Designing a minibinder for a DUF3168 protein

The target is a DUF3168 domain-containing protein from the Telluria group, and the sequence used may be just one domain of it.

Target sequence: MSTPTIKQRIYEALSAVLPNTYAVELPDEPTWPALVFEVNIDPEPGWVMGGGYNQCDIVVMTFSRSQEEIEVLAGQVLAAVSALDGFLGDEFAGDADYQGEADVFAYVQNFRVRIRR

The starting binder is a 71-residue minibinder: SEARLIRALLRAYNLFFRAARRDWDPRDRRGRFRAPFIIEDDEDGGRFRIYITLERRDDGRIRIRQRVIEQ

In silico complex, binder last:
Amino acid sequence: MSTPTIKQRIYEALSAVLPNTYAVELPDEPTWPALVFEVNIDPEPGWVMGGGYNQCDIVVMTFSRSQEEIEVLAGQVLAAVSALDGFLGDEFAGDADYQGEADVFAYVQNFRVRIRR
Amino acid sequence: SEARLIRALLRAYNLFFRAARRDWDPRDRRGRFRAPFIIEDDEDGGRFRIYITLERRDDGRIRIRQRVIEQ
Repeated sequence: MSTPTIKQRIYEALSAVLPNTYAVELPDEPTWPALVFEVNIDPEPGWVMGGGYNQCDIVVMTFSRSQEEIEVLAGQVLAAVSALDGFLGDEFAGDADYQGEADVFAYVQNFRVRIRR
Repeated sequence: SEARLIRALLRAYNLFFRAARRDWDPRDRRGRFRAPFIIEDDEDGGRFRIYITLERRDDGRIRIRQRVIEQ
């Protein structure tokens, strides 16, 4: 039995909120609502007994044709990510003024999670 | 093209929030703050210049604005 990567754990948490969830790459003809996320992993500086930790910076974008749906999904995303082991906090969040072709609203959330190396 | 724009936005936001975490405290209650960040996303067939600003509103909410200029 393998231990899920942090990317897999995030994907599973977000997919429970909304099955239409993608890591980085949306399909060519996306459907809405959708969650799209990216993970950046950095080594944590400093001394640690027994090994080190990595900090994961997570960006989640929520797209929907409905602002009310955005508000519901954003709350559910925060709840799902905050339940992950090593959750450090939500740093930034807010409405994004999306300027793509689709007539959708966008919301962006930034989270930090600490994981053991 | 929609997918390309969103991929560029995800990258831009990730870089922007890393910079903001270093230099900006969203819990500062002393007034309005802004943290503009310029990101160029070069790739085959196109280029995006993306500006991101954090703005603290009067009601305490944080608004994130973006402007995309395709070159």

The site on the target spans several strands bearing hydrophobic side chains, including V36, V59, M61, F63, F92 and V108, alongside acidic ones such as E38, D42 and D57. Target loops around L26 and Y98 complete it. The starting binder meets this surface mainly with its first helix and third strand.

All structures and binding outcomes here are computed, and none is measured. Each step makes substitutions in the current lead, initially the starting design, and is compared with it. Substitutions always refer to the binder.

Step 1. Q: Does the I6W, L10Y, R18N variant bind more tightly or more loosely than the current lead? A: Far more loosely, by prediction, so it is set aside. In the lead's helix, I6 nestles against target L26, V36, F63 and Y98, L10 covers target V36, M61 and their neighbors, and R18 pairs with target D42. The variant cannot be placed reliably. Two large rings may crowd the patch, and asparagine cannot supply a salt bridge.

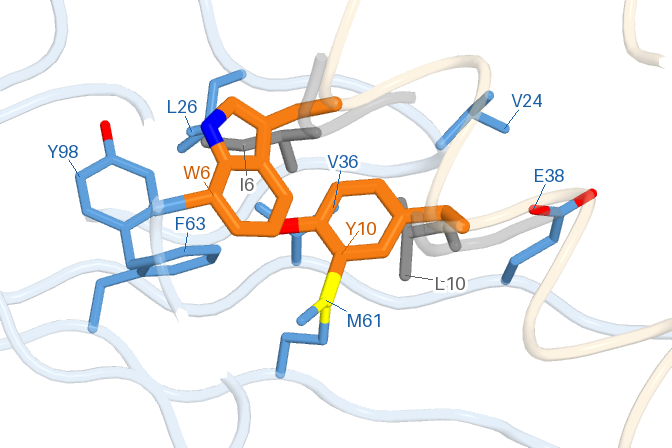
L10Y and I6W near target V36, M61, F63 and Y98, with old side chains gray, new ones orange and target residues blue. Throughout, dashed lines are the polar contacts of just the one model drawn; the text follows the consensus of the predictions, so the two can differ.

Step 2. Q: What consequence do Y13F, F17L and R21S have for binding? A: Predicted binding becomes much weaker, and the lead stands. Binder Y13 and F17 lay their rings over target V59 and V108, with F17 also reaching target F92, while binder R21 forms a salt bridge with target D57. No dependable complex emerges, so the losses of a hydroxyl, a ring and a charge cannot be weighed separately.

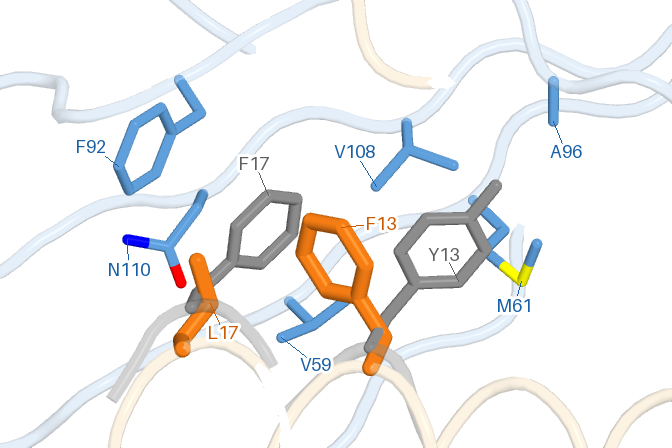
F17L and Y13F beside target V59, M61, F92 and V108.

Step 3. Q: Is R7K, F17N, Q66Y an improvement or a regression? A: A large predicted regression. Lysine preserves the salt bridge to target E25, and Y66 extends the strand's contact from target D97 to Y98 and Q99, though binder V68 loses its backbone hydrogen bond. N17 gives up target V59 and V108, suggesting that a small polar group covers those valines poorly.

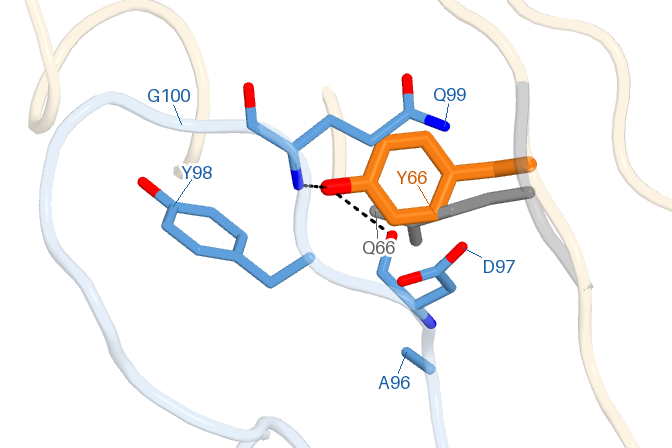
Q66Y beside target D97, Y98 and Q99.

Step 4. Q: Would you call N14W, F17V, R18Y a gain or a loss? A: Seemingly a loss, as modelled. W14 reaches beyond target V59 and hydrogen-bonds to target E38, while Y18 trades the salt bridge with target D42 for a hydrogen bond to target N40. V17 retains only target F92, and binder L10 and Y13 shed some hydrophobic contacts. The additions apparently fail to repay these losses.

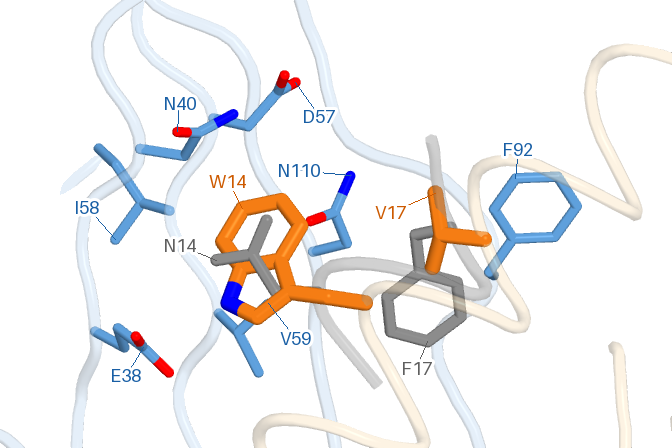
N14W and F17V with target E38, N40, V59 and F92.

Step 5. Q: Do L10K, R18K and A20T tighten or loosen binding? A: They are predicted to loosen it greatly, leaving no trustworthy arrangement to inspect. Lysine retains the charge R18 offers target D42, and threonine adds bulk where A20 meets target F92. The likeliest culprit is L10K, which brings a charge to the place where leucine covers target V36 and M61.

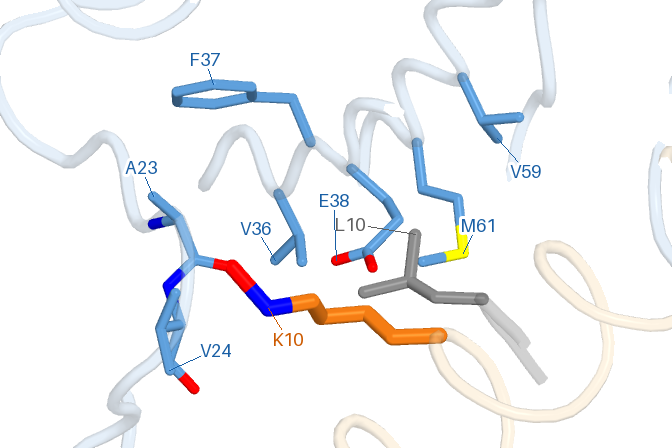
L10K among target V24, V36, E38 and M61.

Step 6. Q: What happens to binding with F17Y, A20K and I62K? A: It becomes much weaker in the prediction, and the binder's placement is uncertain. In the lead, F17 and A20 both touch target F92, while I62 only grazes target A93 and G94. A hydroxyl and long charged side chains may suit this largely nonpolar neighborhood badly.

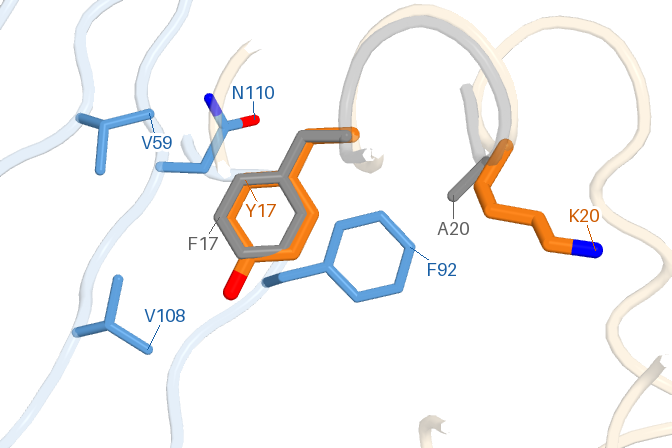
F17Y and A20K near target V59, F92, V108 and N110.

Step 7. Q: Does E2L, Y13F, V68D improve on the current lead or fall behind it? A: It falls far behind in predicted binding, with no convincing fit. Leucine cannot make the side-chain hydrogen bonds that E2 offers the target loop around Y98. Aspartate replaces V68, which bonds through its backbone to target Q99, and might be repelled by nearby acids. Y13F appears again, but never alone, so its effect stays unknown.

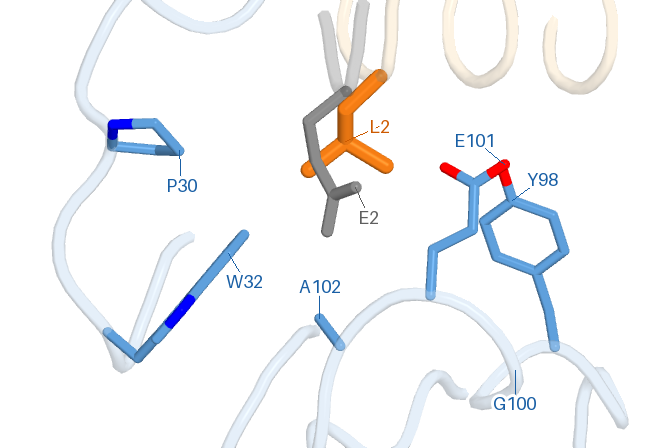
E2L beside target P30, Y98, G100 and E101.

Step 8. Q: Is E2R, Y13S, P26D a gain or a loss, in your view? A: A large computed loss. R2 turns a like-charge encounter with target E101 into a salt bridge, but forfeits the hydrogen bonds to that loop. S13 scarcely reaches target V59, whereas tyrosine also covers target M61 and V108. Binder position 26 makes no lasting contact either way. Matching a charge seems insufficient to offset the lost bonds and packing.

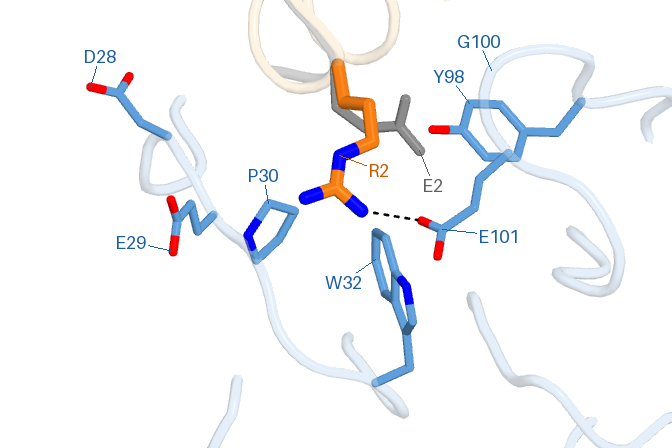
E2R near target P30, Y98 and E101.

Step 9. Q: Does the A20V, W24L, Q66V variant hold on more tightly or more loosely? A: More loosely, the prediction says. V20 still touches target F92, but L24 loses the tryptophan's contact with it. V66 rests against target A96 and D97 without glutamine's hydrogen bond to the D97 backbone. Either loss, or the added bulk at position 20, could contribute.

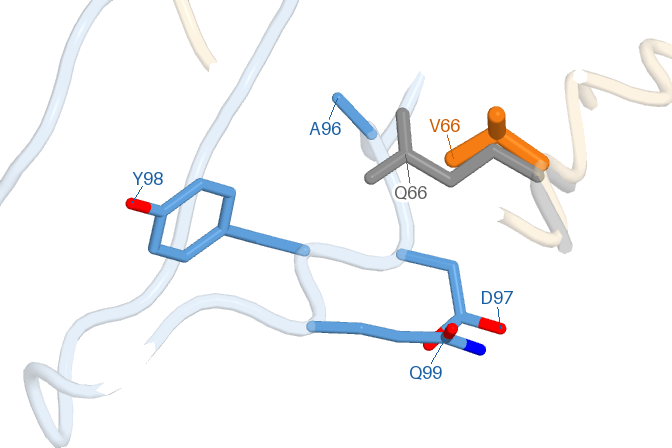
Q66V alongside target A96, D97, Y98 and Q99.

Step 10. Q: How do R7Y, N14S and F17L affect binding? A: It is expected to become much weaker, and no reliable complex is found. Tyrosine cannot reproduce the salt bridge from R7 to target E25. The other substitutions shrink two side chains that rest on target V59, plausibly leaving that part of the sheet poorly covered.

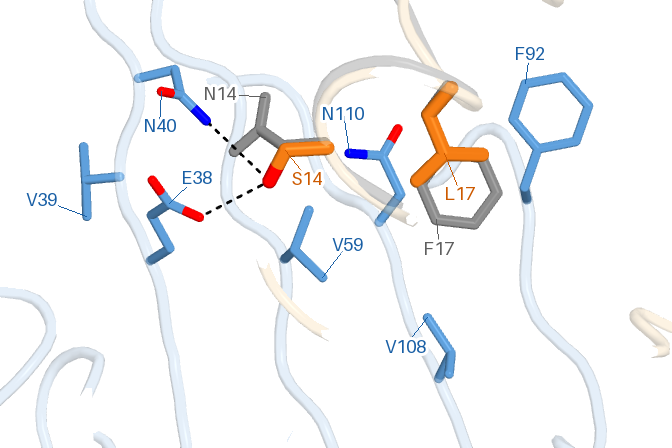
F17L and N14S with target E38, V59, F92 and V108.

Step 11. Q: For binding, is W24D, I64R, R67I an advance or a regression? A: A severe modelled regression, with the binding geometry unresolved. In the lead, W24 touches target F92 and R67 only brushes target Q99. Binder I64 sits against target A93, G94 and V108 and pairs backbones with target D95. A long charged arginine may fit that nonpolar strand edge badly.

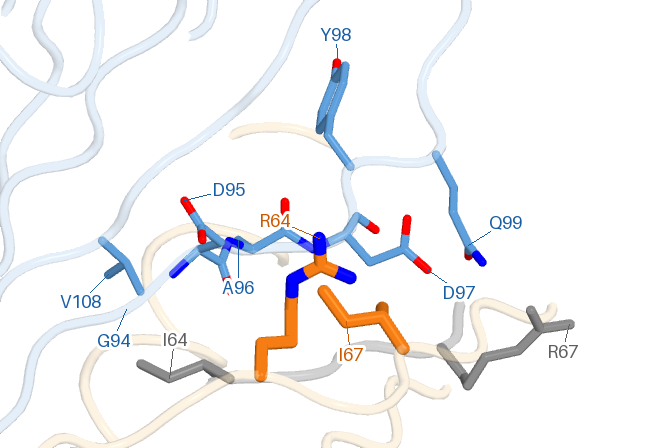
I64R and R67I, overlaid on the earlier design's pose, near target G94, D95, Q99 and V108.

Step 12. Q: Do R7L, R67K and V68L add up to a gain or a loss? A: A predicted loss, so the starting design remains the lead. L7 surrenders the salt bridge to target E25 and only skims target V24. Neither K67 nor L68 stays in touch with target Q99. The missing charge pair is a plausible cause, though it is not tested alone.

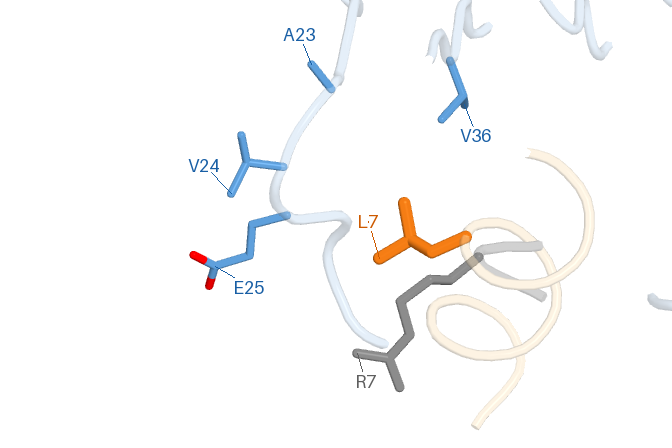
R7L beside target A23, V24, E25 and V36.

Step 13. Q: With E2Q, A19E and Q66N, is binding tighter or looser? A: Tighter, by prediction, and all three substitutions enter the new lead. Q2 keeps the hydrogen bond to target Y98 and bonds to target E101 without setting one acid beside another. N66 retains the bond to the target D97 backbone and adds bonds to target D97 and Q99, while binder V68 loses its own to Q99. E19 makes no sustained contact. Neutral amides appear to suit this acidic loop, though neither earns sole credit.

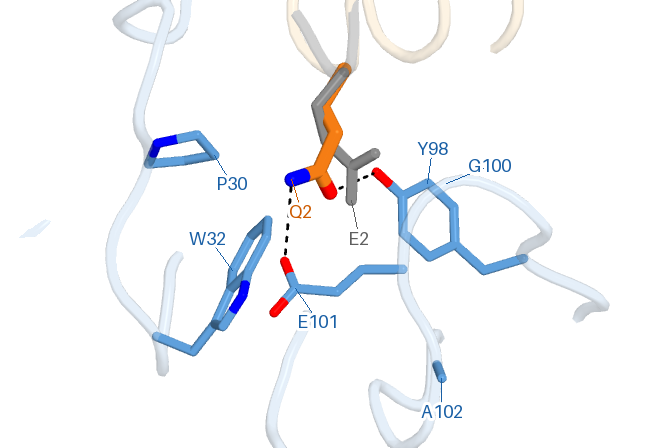
E2Q with target P30, Y98, G100 and E101.

Step 14. Q: What do I6T, R11H and L54D do to binding? A: Modelled binding becomes far weaker, with no credible placement, so the lead from step 13 stays. Threonine offers less hydrophobic surface where I6 meets target L26, V36, F63 and Y98, and aspartate puts a charge where L54 meets target F92. Both look costly. Binder R11 bonds to target E38 through its backbone, so histidine's effect is harder to judge.

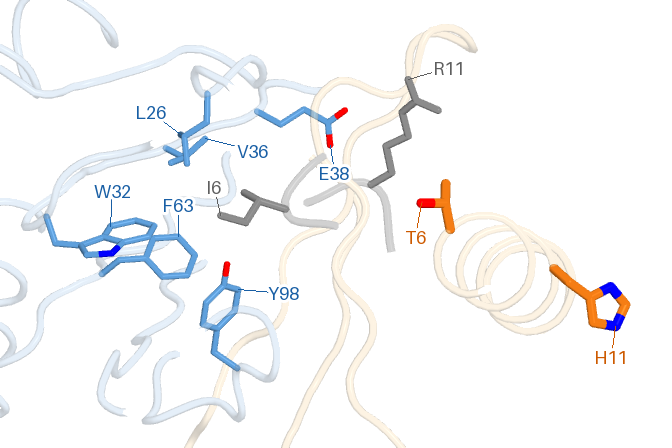
I6T and R11H, overlaid on the earlier design's pose, near target L26, V36, E38 and F63.

Step 15. Q: Is R30G, R34S, R57L an improvement or a regression? A: A predicted improvement, and all three are carried forward. None of these positions steadily contacts the target, before or after. Elsewhere, binder L5, Y13 and I64 pick up packing against target Y98, A96 and A93 respectively, while binder I64 and N66 lose some hydrogen bonds. The contacts do not clearly explain the result, which may reflect an indirect effect on shape or charge.

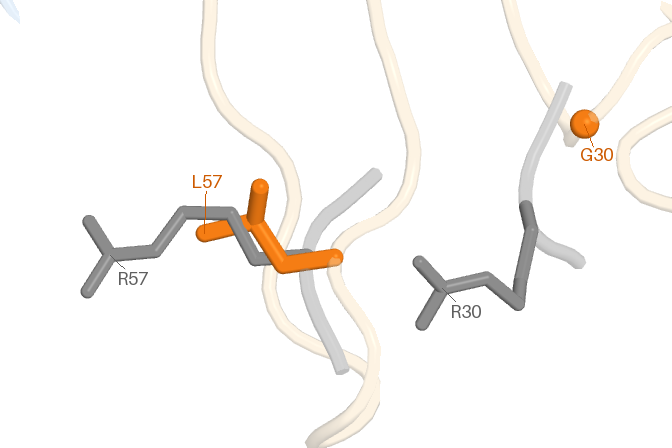
R30G and R57L, with the old binder overlaid on the new pose and no target residue near enough to draw.

Step 16. Q: Would you judge N14T, W24F, R56V a gain or a loss? A: Seemingly neither; the prediction is a wash, and the lead is unchanged. T14 keeps the hydrogen bond to target E38 and adds one to target N40, but leaves target V59. F24 loses hold of target F92, and binder position 56 remains out of steady contact. These changes may be minor, or may cancel.

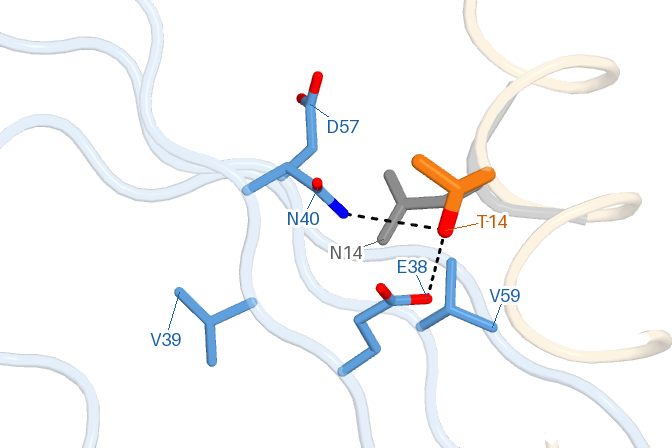
N14T beside target E38, N40 and V59.

The best design is the lead from step 15, carrying E2Q, A19E, R30G, R34S, R57L and Q66N. It is predicted to bind far better than the start, and its interface is modelled with confidence.

Final sequence: SQARLIRALLRAYNLFFREARRDWDPRDRGGRFSAPFIIEDDEDGGRFRIYITLERLDDGRIRIRNRVIEQ

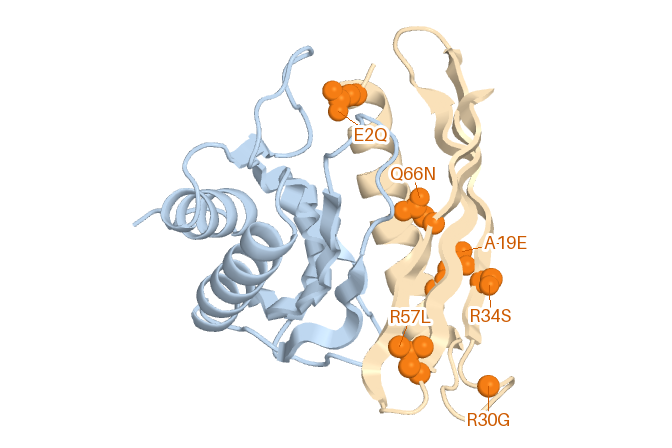
The final complex, with the target pale blue, the binder pale orange and side chains that differ from the start as orange spheres.

What, then, does this target want? Since substitutions always come in groups here, each preference is an inference. The predictions favor a hydrophobic helix face, with aliphatic I6 and L10 over target V36 and its neighbors, and aromatic Y13 and F17 over target V59 and V108. They also favor nonpolar A20 and L54 beside target F92, and I64 at the strand edge.

Around that core, the favored binder keeps positive charges, with R7 facing target E25, R18 facing target D42, and R21 facing target D57 and E91. Neutral hydrogen-bonding amides at binder positions 2 and 66 suit the target loop from A96 to E101, while positions 14 and 24 show some tolerance. Replacing arginines away from the interface can also help. The predictions argue against putting charges into the hydrophobic face, shrinking its aromatic residues, enlarging its aliphatic ones, or buying new peripheral contacts at the expense of central packing.